How can a small helical protein grip a surface where greasy side chains lie among polar loops and exposed backbone? It has to cover the nonpolar parts without burying polar groups that lack a partner. Here the surface belongs to the nucleoside diphosphate kinase regulator from Saccharospirillum. All structures and outcomes below are model predictions, and experiments might show different effects on binding.

Target: MDIEFVISSLDCERLESLIDSAPATVQRNTVELQKKLANATIVPPSSVPGDVVSMNSVVEFELIDSGEPFEMTLVYPREVNGTQSTLSVFAPIGTALLGCRRDAEVSFDHGNGKTSRIRVINIYYQPESSGDMHR

Starting binder: SKELKAELEKLILEYYNAVKAGAPESVLNSIKERMKKVVERDPKKPNGSLPLQMQIAIDNVSILKYFQ

A model of the two together, with the target as the first chain:
């Protein structure tokens, strides 16, 4: 069964606008995100399932090979802080997580030709299901 | 270990601040090498490869300068 990605129309519009206004370097480095936005199922924010990773979601995921767990907030680039708790959607692993459902397994490229597989374990906060629709 | 995690958190913040200040690539590379040396002290990662969490932090910050 192929993995289906679900992305809100608001997240999609904001991400496309951000990419379109970014320098060429950013556009070249976000090709996988652009592909995901073009191929995902786009729904209104009110229709995003509660078990889908959306922008600003707090997500627990694990590396499949090691079982090592991570908990991070998926954020727009400007919202990155100097801690280990945020994950930019423009980073390869953030791109891989966007639109995934709980229990989904996805791969990402480390940028050195090596790939890793991750599994979404849980979503502790999702703006759409929490009524926080401003971003 | 908690001690290694605290050292890495401090270095991630240093990297973040250096990127925001427009530091040259040589300075950024120096900070990355210091991160690698901290990681090498973890017995489960003897080859000095950055753990995923550290690579995520670097990736996060490396693109930030384009969204000033």
């Amino acid at each position: 069964m192929d993995i289906e990605f679900v992305i809100s129309s608001l997240d999609c519009e904001r991400l496309e606008s951000l990419i379109d206004s970014a320098p060429a370097t950013v556009q070249r480095n976000t090709v996988e995100l652009q592909k995901k936005l073009a191929n995902a199922t786009i729904v209104p924010p009110s229709s995003v399932p509660g078990d889908v990773v959306s922008m600003n979601s707090v997500v627990e995921f694990e590396l499949i090979d090691s079982g090592e767990p991570f908990e991070m907030t998926l954020v727009y680039p400007r919202e990155v802080n100097g801690t280990q708790s945020t994950l930019s959607v423009f980073a390869p692993i953030g791109t891989a997580l966007l639109g995934c459902r709980r229990d989904a397994e996805v791969s990402f490229d480390h940028g050195n030709g090596k790939t890793s597989r991750i599994r979404v374990i849980n979503i502790y906060y999702q703006p759409e299901s929490s009524g926080d629709m401003h971003r | 270990s908690k001690e290694l995690k605290a050292e890495l958190e401090k270095l991630i913040l240093e990297y973040y601040n250096a990127v925001k200040a427009g530091a040259p690539e040589s300075v950024l590379n120096s900070i990355k090498e210091r991160m690698k040396k901290v990681v090498e002290r973890d017995p489960k990662k003897p080859n000095g490869s950055l753990p995923l969490q550290m690579q995520i932090a670097i990736d996060n910050v490396s693109i930030l300068k384009y969204f000033q």

The binder meets the target with its first and third helices. Each trial is compared with the working design, the best so far. Replacements are always in the binder.

## Trial 1

Q: What does L52W/N60Y do?

A: It is predicted to weaken binding, and no reliable pose emerges. On the third helix, L52 lies against target L63, F70 and I93, while N60 hydrogen-bonds to the backbone of target T86 and S88. Either large ring may crowd its site.

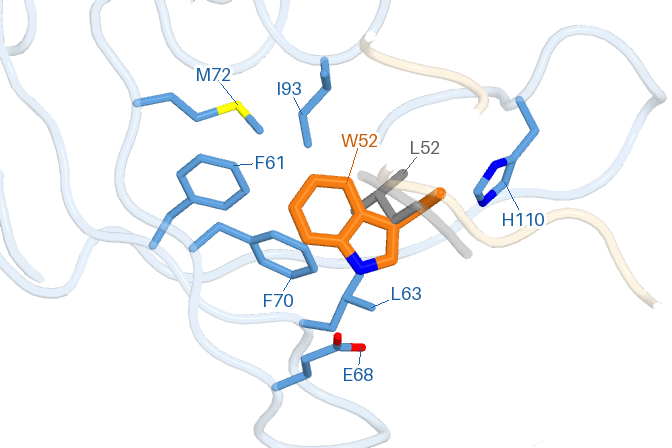
L52W laid onto the earlier pose near target L63, F70 and I93, with the old side chain gray, the new one orange and target residues blue. In every panel, a dashed line is a polar contact in that particular model; the text goes by what most predictions agree on, which may be fewer bonds.

## Trial 2

Q: How does K5E/I12M fare?

A: Predicted binding is essentially unchanged. In the first helix, K5 grazes target Q84 and I12 rests on it. Neither new residue keeps a steady contact, so these contacts seem dispensable.

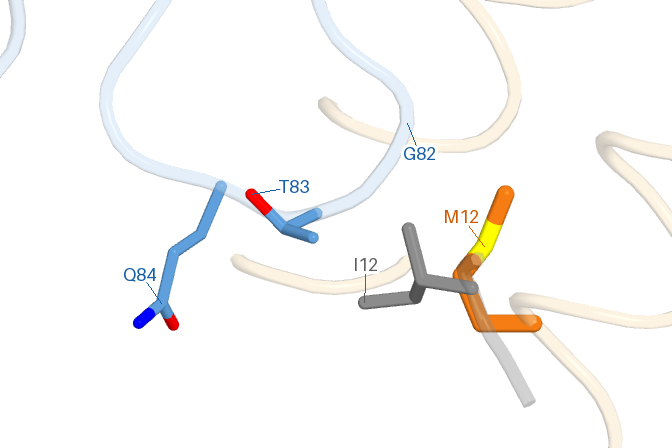
I12M beside target G82, T83 and Q84.

## Trial 3

Q: What about M54E/N60V?

A: The modelled interaction gets weaker, with no dependable pose. M54 has no steady target contact, which casts suspicion on position 60: valine cannot make asparagine's hydrogen bonds. A charge at 54 could also disturb the binder itself.

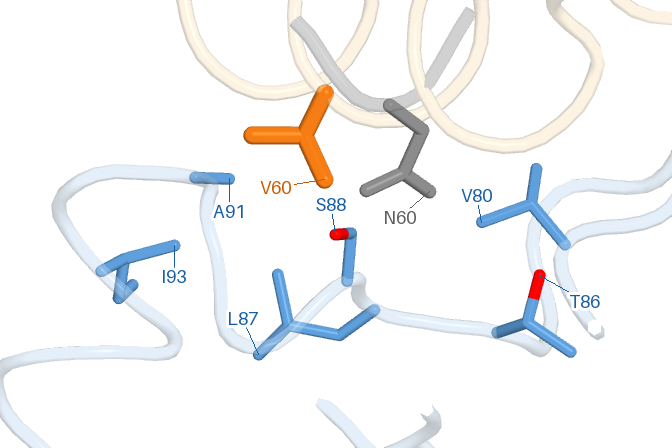
N60V laid onto the earlier pose near target T86, L87 and S88.

## Trial 4

Q: What follows from I56D/F67M?

A: The pair is computed to be unfavorable, and the pose becomes uncertain. I56 covers target M72, L87 and I93, a nonpolar patch ill suited to a charge. F67 sits among target L18, A22, V26, P77 and F90, where flexible methionine may fit less well. Either could be responsible.

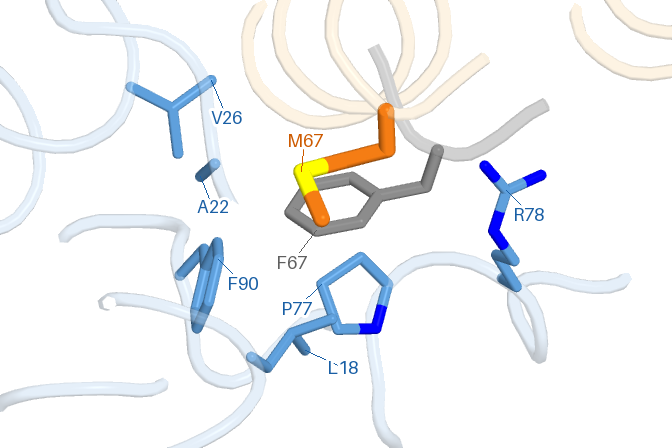
F67M among target L18, A22, V26, P77 and F90.

## Trial 5

Q: Does K20R make a difference?

A: Predicted binding is much stronger, and this becomes the working design. K20, on the first helix, has no steady partner, whereas arginine just reaches target R78 and V80. Binder S49 also gains a backbone hydrogen bond to target E68, and packing shifts near target P77. Arginine's reach may help, though such light contact hardly explains so large a gain.

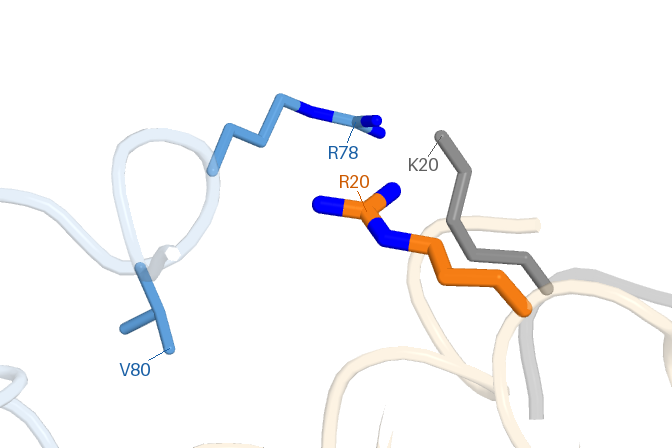
K20R beside target R78 and V80.

## Trial 6

Q: What is the effect of D59K/V61A?

A: The modelled interaction stays about level. D59 lies against target A91 and P92, and lysine keeps only A91. Alanine gives up V61's faint touch on target V80. Position 59 apparently does not need a negative charge.

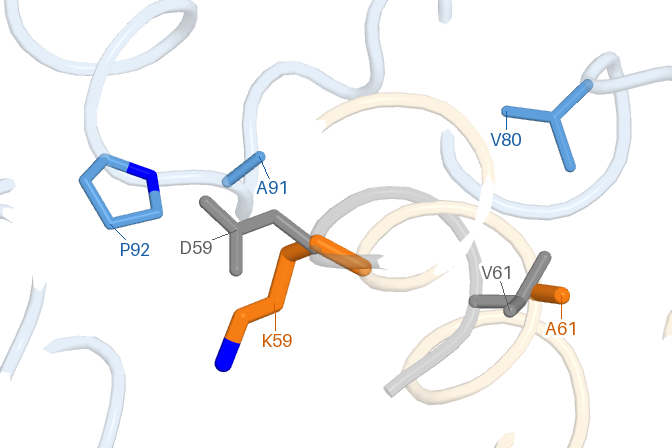
D59K/V61A near target V80, A91 and P92.

## Trial 7

Q: How does I56T compare?

A: This variant is expected to be a weaker binder. Isoleucine packs against target M72, L87 and I93, but threonine only skims the last two. The patch probably needs a larger, fully nonpolar side chain.

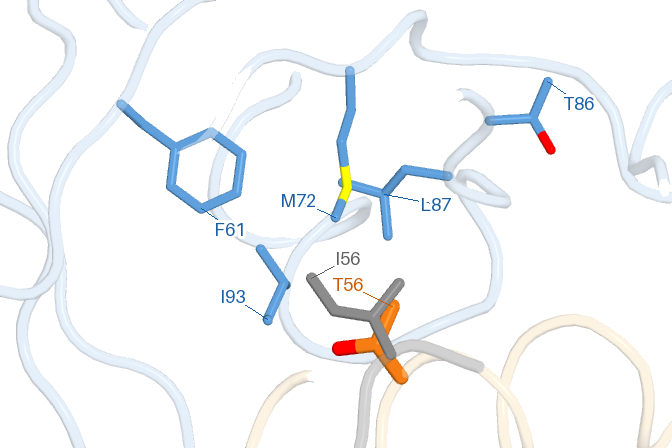
I56T facing target M72, L87 and I93.

## Trial 8

Q: What happens with R20K/D59Q?

A: Predicted binding barely moves. Lysine loses the light contact with target R78 and V80, and glutamine only brushes target A91 and P92. Binder Q53 gains contacts while S49 loses them. Given trial 5, D59Q may offset the loss of arginine, but the pair cannot settle that.

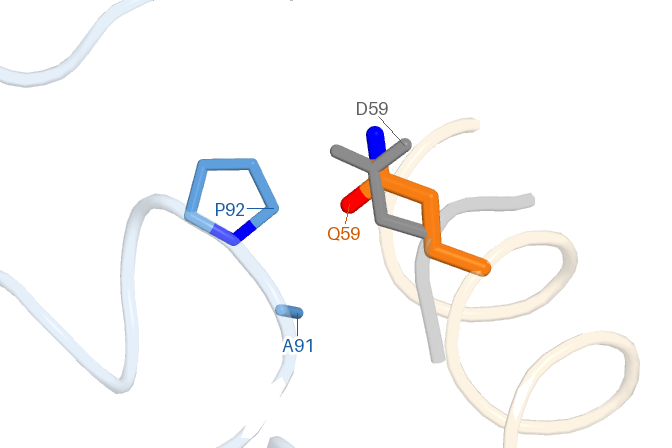
D59Q beside target A91 and P92.

## Trial 9

Q: Does I12V matter?

A: It is predicted to weaken binding sharply. Both residues merely graze target G82, so the local contact offers no explanation. Farther away, binder S49 loses target E68 and F70. Since methionine was tolerated in trial 2, the shorter valine may alter the binder's own packing.

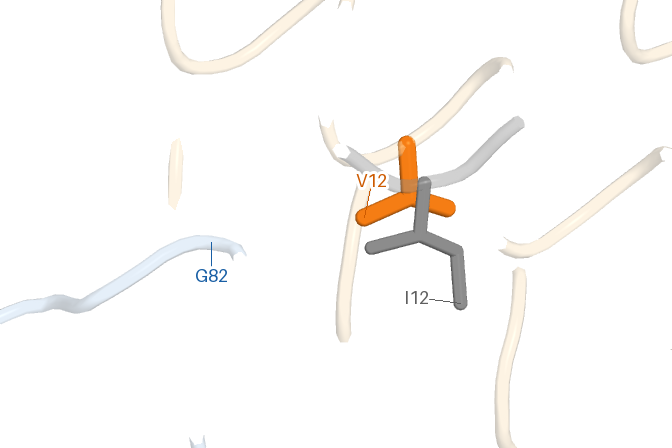
I12V near target G82.

## Trial 10

Q: What comes of D59I/N60H?

A: The pair is computed to be strongly unfavorable and yields no trustworthy pose. Position 59, beside target A91 and P92, has accepted other residues. The likelier cause is histidine, whose ring may not reproduce N60's bonds to the target backbone.

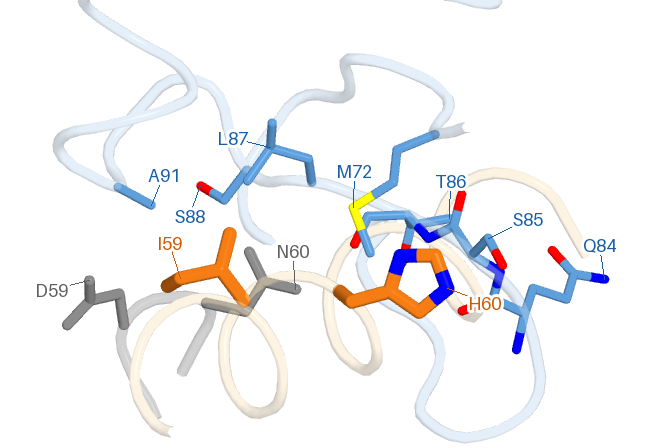
D59I/N60H laid onto the earlier pose near target T86, L87, S88 and A91.

## Trial 11

Q: How does L13D/Y66H do?

A: The modelled interaction gets stronger, and both replacements are kept. L13 touches target G82 and T83, while aspartate retains only G82. Y66 rests on target T25, and histidine reaches V26 too. Binder I63 also gains target P77 and A91, though other contacts fade. The smaller ring may seat the helix end better, but neither replacement is tested alone.

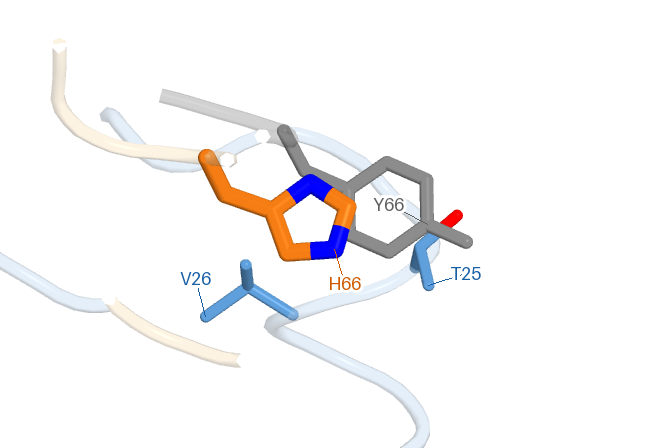
Y66H against target T25 and V26.

## Trial 12

Q: What does K5E/D59M bring?

A: It is predicted to strengthen binding, and both join the working design. Position 5 has no steady target contact either way. D59 by now only skims target A91 and P92, whereas methionine packs on A91, and binder Q55 gains a hydrogen bond to target H110. A flexible nonpolar chain plausibly suits alanine's methyl group, although E5 may contribute indirectly.

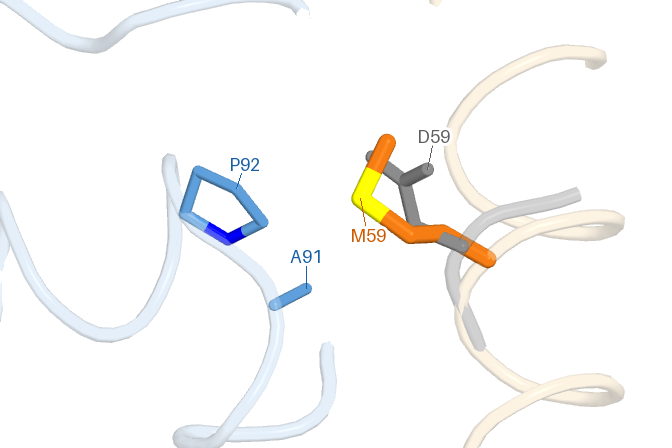
D59M beside target A91 and P92.

## Trial 13

Q: What results from R20A/F67Y?

A: Predicted binding is far weaker, without a reliable pose. In the working design, R20 hydrogen-bonds to the backbone of target R78 and V80, which alanine cannot do. Tyrosine adds a hydroxyl to F67's largely nonpolar pocket. Both could be costly.

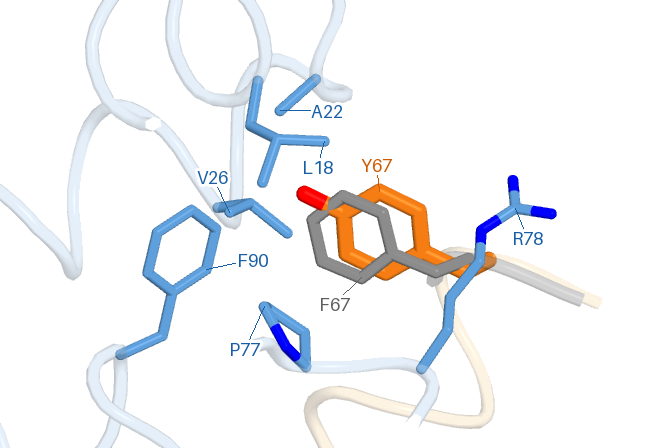
F67Y among target L18, A22, V26, P77 and F90.

## Trial 14

Q: And Q53E/F67L?

A: This design is expected to be a much weaker binder, and its pose is uncertain. Q53 lies on target F70, where a charge may be unwelcome. Leucine may underfill the pocket that F67 occupies between target L18, V26 and F90. Their effects cannot be separated.

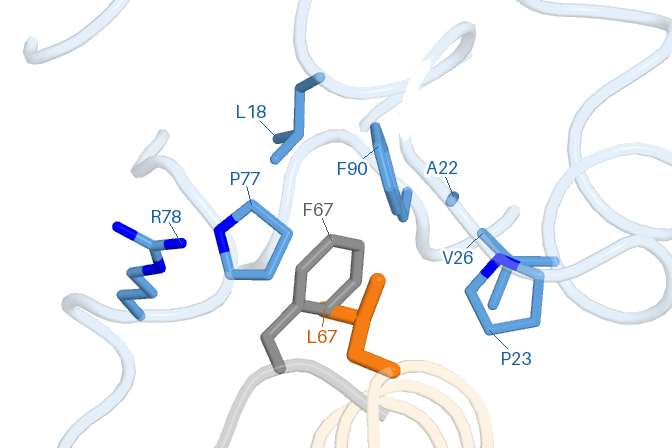
F67L among target L18, A22, V26, P77 and F90.

## Trial 15

Q: What does R20L/S49T change?

A: The modelled interaction gets much weaker. Leucine cannot replace R20's hydrogen bonds to the target backbone, and threonine loses S49's contact with target F70. Binder D13 and Y16 also lose contacts with the target's V80 to G82 loop, suggesting a looser first helix.

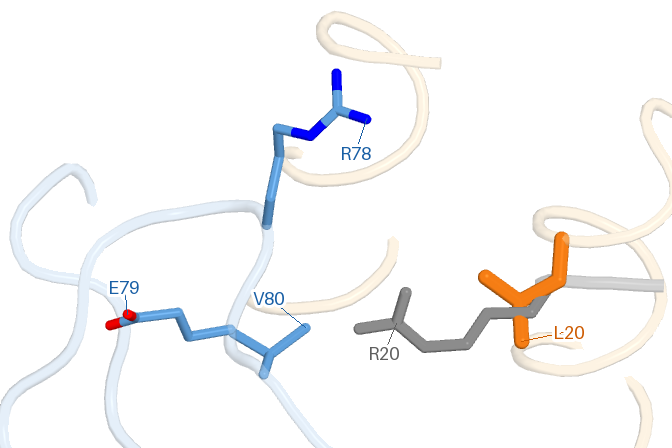
R20L near target R78, E79 and V80.

## Trial 16

Q: How does N47S/H66F turn out?

A: It is computed to be highly unfavorable. Serine drops the faint contact that N47, in a binder loop, makes with target S66 and E68. Phenylalanine touches target T25 and V26 just as histidine does. Binder Q53 and I63 lose some packing, but the contacts do not identify the cause.

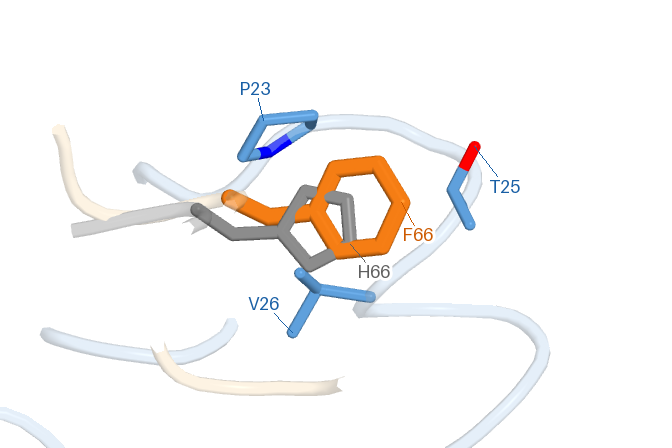
H66F beside target P23, T25 and V26.

## Trial 17

Q: What is the outcome of I63L?

A: Predicted binding is markedly weaker. Isoleucine touches target P77, F90 and A91, while leucine misses P77, and binder H66 loses target T25. The two side chains are isomers, so branching shape probably matters here.

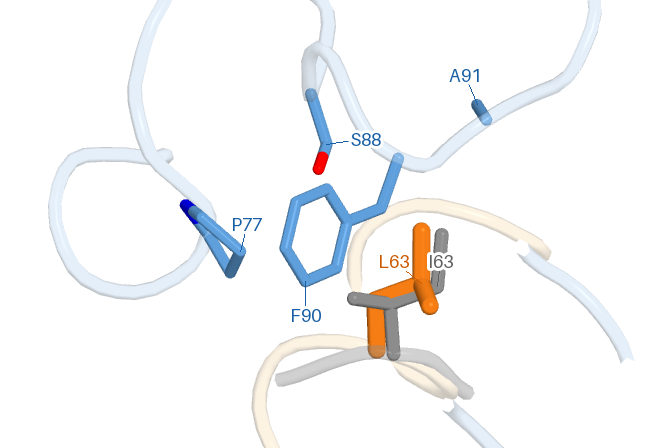
I63L near target P77, F90 and A91.

## Trial 18

Q: What does R20V do?

A: It is predicted to weaken binding greatly. Short, nonpolar valine makes no steady target contact, losing the hydrogen bonds to the backbone of target R78 and V80. Binder Q53 also leaves target F70. As a lone replacement, this supports a real role for arginine in the modelled interface.

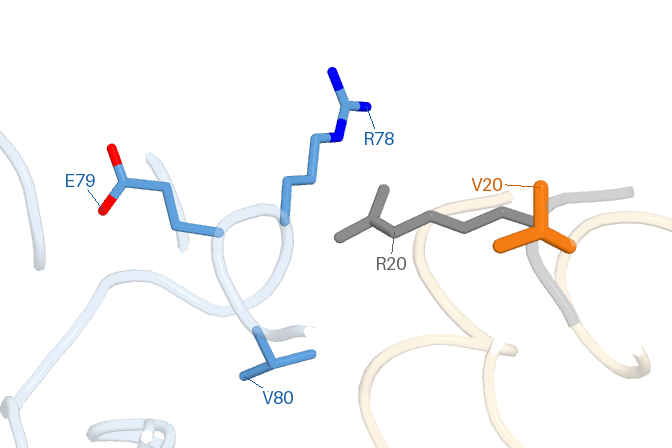
R20V near target R78, E79 and V80.

## What this target wants

The best design comes from trial 12 and carries K5E/L13D/K20R/D59M/Y66H. It is expected to be a much stronger binder than the start, and its interface is predicted with confidence.

Final binder: SKELEAELEKLIDEYYNAVRAGAPESVLNSIKERMKKVVERDPKKPNGSLPLQMQIAIMNVSILKHFQ

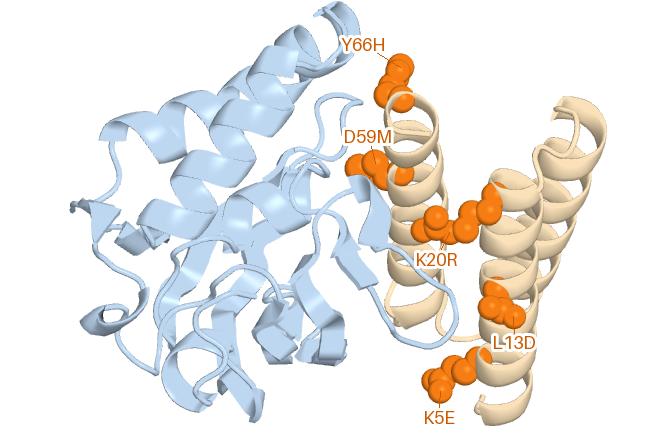
The final complex, with the target pale blue, the binder pale orange and side chains that differ from the start as orange spheres.

The predictions favor well-fitted nonpolar side chains along the binder's third helix: I56 on target M72, L87 and I93, and I63 on target P77, F90 and A91. They also favor keeping L52 against target L63 and F70, and F67 in the pocket lined by target L18, V26 and F90, though these two are only changed in pairs.

Exposed target backbone appears to call for hydrogen-bonding partners: R20 for target R78 and V80, and N60 for target T86 and S88, the latter again judged only from pairs. M59 and H66 belong to favorable pairs, and position 59 accepts varied chemistry.

The predictions argue against nonpolar residues at 20, polar ones at 56 and substitutes for N60 or F67. Even conservative replacements such as I12V and I63L are computed to be costly.